Fitting an antibody to a helical face of an integrase

How does a binder grip a surface that is both greasy and charged? This site, on a site-specific integrase from Betaproteobacteria, mixes helical tyrosines, alanines and leucines with acidic and basic residues. Covering nonpolar surface releases water, but covering a charge costs energy unless a partner replaces that water. All structures and binding effects here are computed estimates that only experiments could confirm.

Target sequence: MTPLRQQMVDAMQVRGLAVRTQQTYVDALARMAKYYGRSPAQLDAAQIEAYMLHLSKDLRRSFSTINQVSSASRFLFRHVLD

Starting antibody Fv: VH: EVKLEESGGGLVQPGGSMKLSCAASGFNLSPTSIDWVRQSPEKGLEWVAEIKGKENNNAIHYAESVKGRFTVSRDDSKSSVYLQMNSLRAEDTGIYYCSGPAGYYWGQGTLVTVSA VL: QVVLTQSPGIMSASPGEKVTITCSASSSVDSMYWFQQKPGTSPKLWIYSTSNLVSGVPARFRGSGSGTSYSLTISRMEAEDAATYYCQQQYSYPETFGGGTKLEIK

H: marks the antibody's heavy chain and L: its light chain, while residues without a prefix belong to the target. Numbering is sequential along each chain. Each step edits the best design so far and is judged against it.

Q: H:Lys52, in CDR-H2, forms a salt bridge with Asp58. What happens with H:Lys52 to Arg?

A: The edit is computed to be favorable and is carried forward. Arginine hydrogen bonds to the backbone of Lys57 and Asp58, despite the like charge of Arg60 nearby. Its broad guanidinium group probably suits these backbone oxygens. Elsewhere, H:Val2, H:Phe27 and H:Asn28 gain contacts with Tyr35 or Tyr36, while a few others fade.

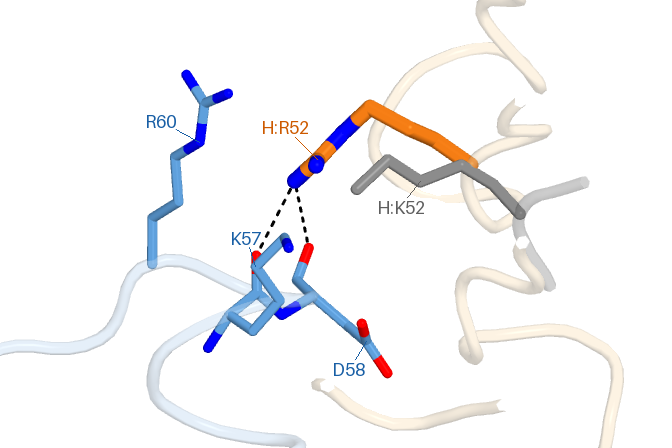
H:Lys52 to Arg beside Lys57, Asp58 and Arg60, with the old side chain gray, the new one orange and target residues blue. Only one of the repeated predictions is pictured each time, with dashes for its possible hydrogen bonds; the discussion ignores those that don't recur across predictions.

Q: H:Ser33 and H:Arg52 hydrogen bond to Asp58, H:Tyr105 rests on Ala50, and L:Tyr93 has no stable contact. What about H:Ser33 to Ile, H:Arg52 to Gln, H:Tyr105 to Asp and L:Tyr93 to Leu?

A: This step is computed to be strongly unfavorable. No reliable binding arrangement emerges. Disturbing the bonds around Asp58 may matter, but no single edit can be blamed.

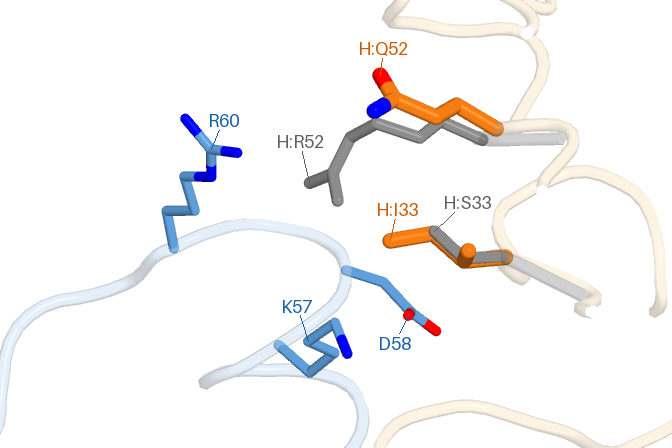
H:Arg52 to Gln and H:Ser33 to Ile, laid onto the earlier design's pose, near Lys57, Asp58 and Arg60.

Q: H:Tyr104, in CDR-H3, lies across Ala46, Glu49, Ala50 and Leu53, hydrogen bonding to Glu49 and the Ala46 backbone. Suppose H:Tyr104 to Ile joins H:Arg52 to Val, at the Lys57 and Asp58 backbone?

A: The pair is computed to be very unfavorable. Valine makes no lasting contact, and isoleucine keeps only Ala50 and Leu53. H:Glu50 and L:Glu95 lose salt bridges to Lys57, though H:Tyr105 gains a bond to Tyr36. Neither new side chain can hydrogen bond, a likely handicap.

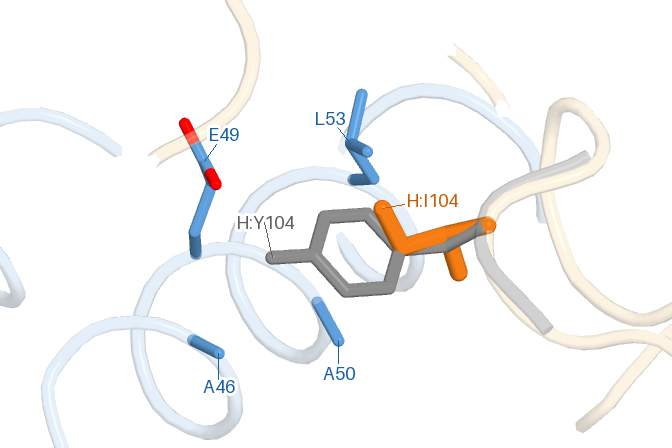
H:Tyr104 to Ile with Ala46, Glu49, Ala50 and Leu53.

Q: H:Phe27, in CDR-H1, nestles against Tyr35 and Tyr36. How does H:Phe27 to Met fare?

A: Alone, it is computed to be strongly unfavorable. Methionine holds neither tyrosine, and H:Val2 also leaves Tyr36. A flat, rigid ring seems to fit this aromatic patch in a way that an aliphatic chain does not.

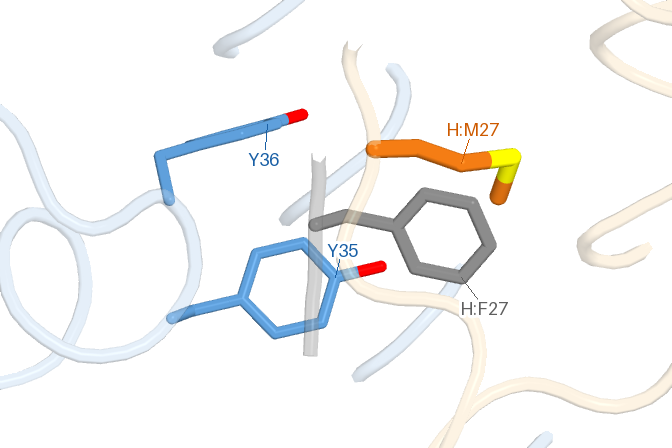
H:Phe27 to Met next to Tyr35 and Tyr36.

Q: The framework residue L:Tyr48 touches Glu49 and Leu53 and hydrogen bonds to Glu49. What does L:Tyr48 to His do?

A: The change is computed to be unfavorable. Histidine retains only Leu53, perhaps because its smaller ring spans less of the helix.

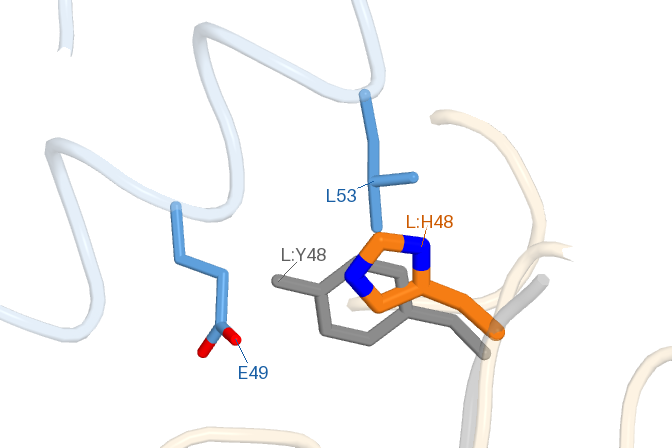
L:Tyr48 to His beside Glu49 and Leu53.

Q: H:Gly26 grazes Tyr36, H:Asn56 bonds to the Asp58 backbone, and both H:Tyr104 and the L:Ser55 backbone bond to Glu49. What follows from H:Gly26 to Leu, H:Asn56 to Tyr, H:Tyr104 to Asn and L:Ser55 to Leu?

A: Together they are computed to be highly unfavorable. The complex cannot be modelled with confidence, so contacts offer no explanation. Losing the H:Tyr104 ring is one suspect.

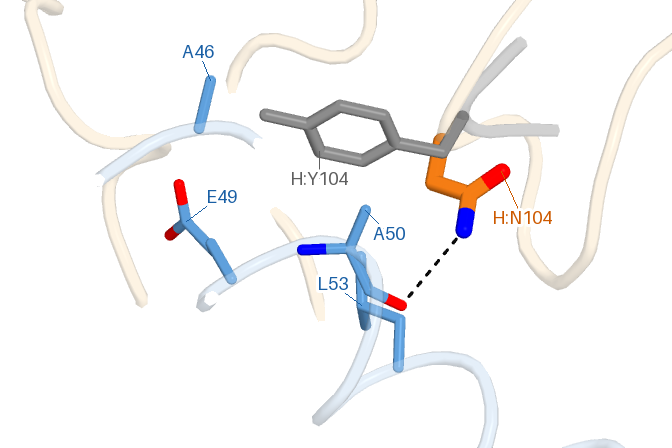
H:Tyr104 to Asn with Ala46, Glu49, Ala50 and Leu53.

Q: H:Pro31 sits against Tyr35 and His54, H:Thr32 bonds to Tyr35, H:Ser33 bonds to Asp58, and H:Tyr105 touches Ala50. What about H:Pro31 to Val, H:Thr32 to Ile, H:Ser33 to Asp and H:Tyr105 to Ile?

A: The set is computed to be strongly unfavorable, and its placement on the target is uncertain. Possible causes include removing the threonine hydroxyl and putting an acid beside Asp58.

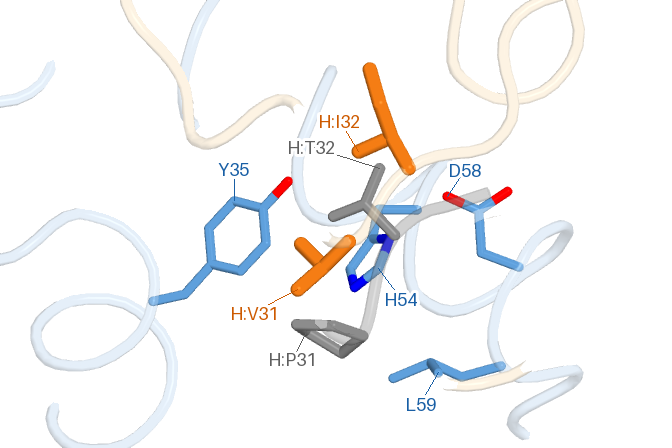
H:Pro31 to Val and H:Thr32 to Ile near Tyr35, His54, Asp58 and Leu59.

Q: H:Pro101, in CDR-H3, contacts His54, while L:Ser31 has no steady partner. What comes of H:Pro101 to Leu with L:Ser31 to Asp?

A: This pair is computed to be favorable, and both edits stay. Leucine reaches Tyr35, Ala50 and His54, whereas the aspartate finds no partner. Fuller nonpolar packing is the likelier cause, though it is not isolated. The gain comes even as L:Tyr48 loses Glu49 and H:Tyr104 loses its Ala46 bond.

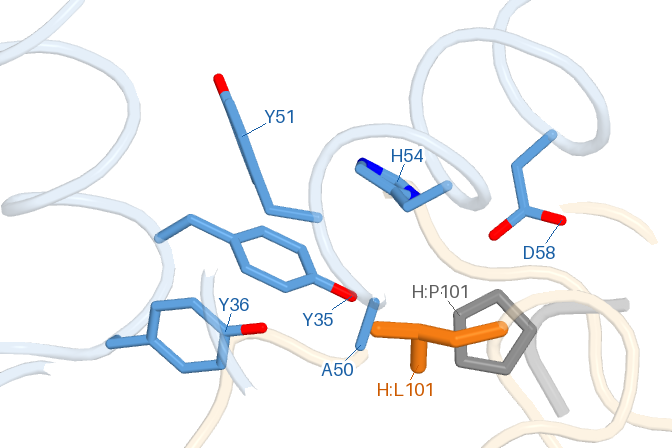
H:Pro101 to Leu among Tyr35, Tyr36, Ala50, Tyr51, His54 and Asp58.

Q: H:Thr32 bonds to Tyr35, H:Arg52 and H:Asn56 bond to the Asp58 backbone, and H:Leu101 spans Tyr35, Ala50 and His54. What if the edits are H:Thr32 to Val, H:Arg52 to Lys, H:Asn56 to Gln and H:Leu101 to Pro?

A: The result is computed to be very unfavorable. Lysine regains the Asp58 salt bridge, but proline touches only Ala50, and valine and glutamine merely skim the target. Weaker packing and lost hydrogen bonds probably add up.

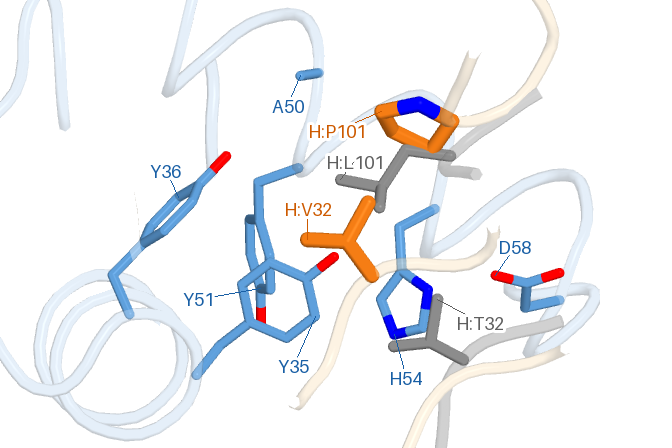
H:Leu101 to Pro and H:Thr32 to Val with Tyr35, Tyr36, Ala50, Tyr51, His54 and Asp58.

Q: H:Asn56 bonds to the Asp58 backbone, and L:Gln90 touches and bonds to Lys57. How about H:Asn56 to Asp with L:Gln90 to Arg?

A: The step is computed to be roughly neutral and is not kept. H:Asp56 pairs with Arg60 and L:Asp31 with Lys57, while the new arginine makes no steady contact. Gains and losses may cancel.

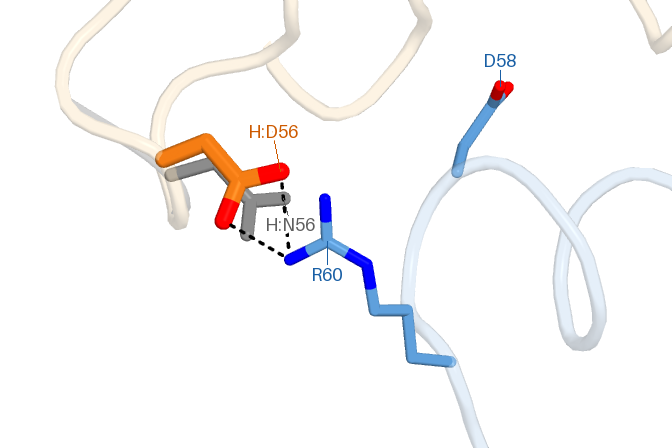
H:Asn56 to Asp beside Asp58 and Arg60.

Q: H:Phe27 meets Tyr35 and Tyr36, H:Tyr104 covers Ala46, Glu49, Ala50 and Leu53, H:Tyr105 touches Ala50, and L:Leu53 brushes Glu49. What results from H:Phe27 to Leu, H:Tyr104 to Ile, H:Tyr105 to Ser and L:Leu53 to Asn?

A: These edits are computed to be unfavorable. The new leucine and serine lack stable contacts, isoleucine holds only Leu53, and asparagine still just brushes Glu49. H:Val2 and H:Asn28 also leave the target tyrosines. Lost aromatic surface is a plausible shared cause.

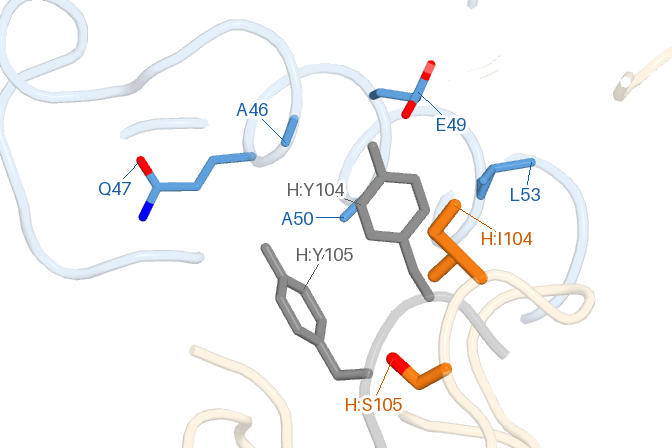
H:Tyr104 to Ile and H:Tyr105 to Ser near Ala46, Gln47, Glu49, Ala50 and Leu53.

Q: H:Asn56 bonds to the Asp58 backbone and L:Glu95 pairs with Lys57, while H:Gly103 and L:Asp30 have no steady contact. What about H:Asn56 to Asp, H:Gly103 to Ala, L:Asp30 to Asn and L:Glu95 to Tyr?

A: The combination is computed to be favorable and becomes the best design so far. H:Asp56 forms a salt bridge with Arg60, and the other new residues make no lasting contact. That bridge also appeared in a neutral step, so it cannot take sole credit. The other edits may adjust loop shape or charge, but the contacts do not settle this.

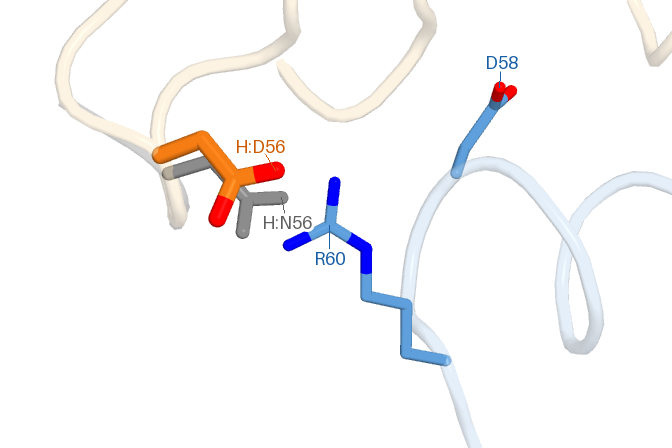
H:Asn56 to Asp with Asp58 and Arg60.

Q: H:Gly26 grazes Tyr36, and L:Tyr33 leans on Lys57. What do H:Gly26 to Val and L:Tyr33 to Glu bring?

A: The pair is computed to be unfavorable. Valine only brushes Tyr36, Arg38 and Gln47. Glutamate hardly touches Lys57 and forms no salt bridge, although L:Tyr48 regains Glu49. Lost packing on the lysine, or strain from replacing glycine, could be responsible.

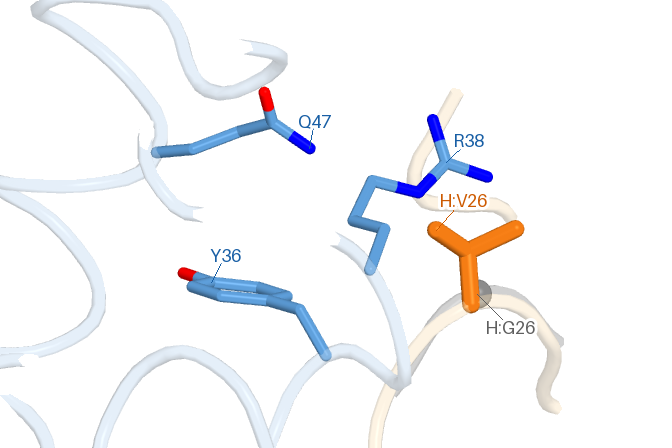
H:Gly26 to Val near Tyr36, Arg38 and Gln47.

Q: With H:Leu101 on Tyr35, Ala50 and His54, and L:Tyr33 on Lys57, what happens with H:Leu101 to Ile and L:Tyr33 to Phe?

A: The effect is computed to be about neutral, so neither edit is adopted. Isoleucine keeps leucine's partners and adds Leu53, phenylalanine loosens from Lys57, and L:Tyr48 recovers Glu49. Either branched side chain appears to fit at H:101.

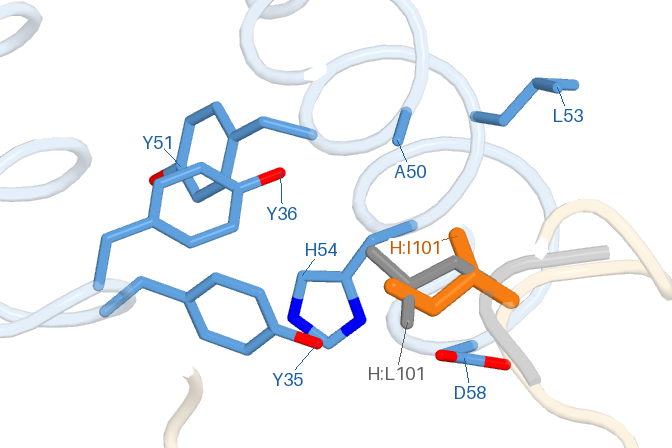
H:Leu101 to Ile among Tyr35, Tyr36, Ala50, Tyr51, Leu53, His54 and Asp58.

Q: In CDR-L2, L:Ser49 skims the target's Leu53, and L:Leu53 skims Glu49. How do L:Ser49 to Lys and L:Leu53 to Phe fare?

A: Binding is computed to be essentially unchanged, and the edits are dropped. Lysine lies against Leu53 and hydrogen bonds to Ser56, phenylalanine stays marginal, and L:Tyr95 meets Lys57. The new contacts may be too exposed to add much.

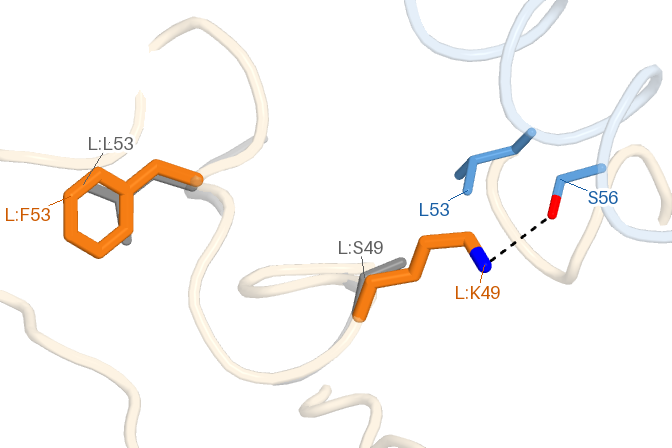
L:Ser49 to Lys and L:Leu53 to Phe beside the target's Leu53 and Ser56.

The best design overall carries H:Arg52, H:Asp56, H:Leu101, H:Ala103, L:Asn30, L:Asp31 and L:Tyr95. It is computed to be far more favorable than the start, with a confidently modelled interface.

Final sequence: VH: EVKLEESGGGLVQPGGSMKLSCAASGFNLSPTSIDWVRQSPEKGLEWVAEIRGKEDNNAIHYAESVKGRFTVSRDDSKSSVYLQMNSLRAEDTGIYYCSGLAAYYWGQGTLVTVSA VL: QVVLTQSPGIMSASPGEKVTITCSASSSVNDMYWFQQKPGTSPKLWIYSTSNLVSGVPARFRGSGSGTSYSLTISRMEAEDAATYYCQQQYSYPYTFGGGTKLEIK

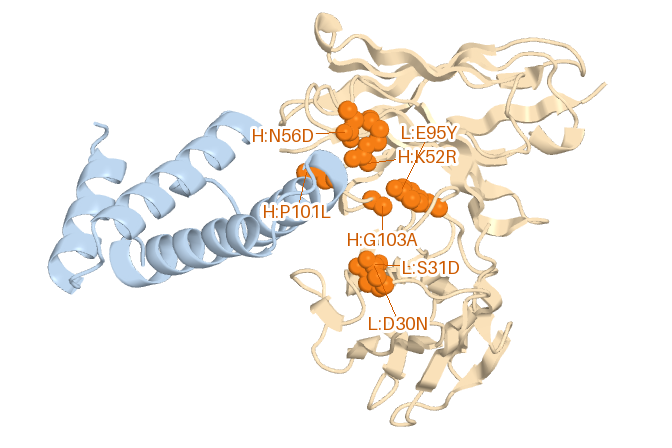
The final complex, with the target pale blue, the binder pale orange and side chains that differ from the start as orange spheres.

The predictions favor rings over the target's helices: H:Phe27 on Tyr35 and Tyr36, H:Tyr104 across Ala46, Glu49, Ala50 and Leu53 with a hydrogen bond to Glu49, and L:Tyr48 on Leu53. Between Tyr35, Ala50 and His54, they favor a branched nonpolar side chain at H:101. The polar contacts they favor are H:Thr32 to Tyr35, H:Ser33 to Asp58, H:Arg52 to the Lys57 and Asp58 backbone, and the acids H:Glu55 and H:Asp56 to Arg61 and Arg60. Of these residues, only H:Phe27, L:Tyr48 and H:Arg52 are tested by single edits.

The predictions argue against replacing those rings with smaller or aliphatic side chains, stripping hydrogen bond donors from around Asp58, or assuming that an extra contact or an opposite charge must help.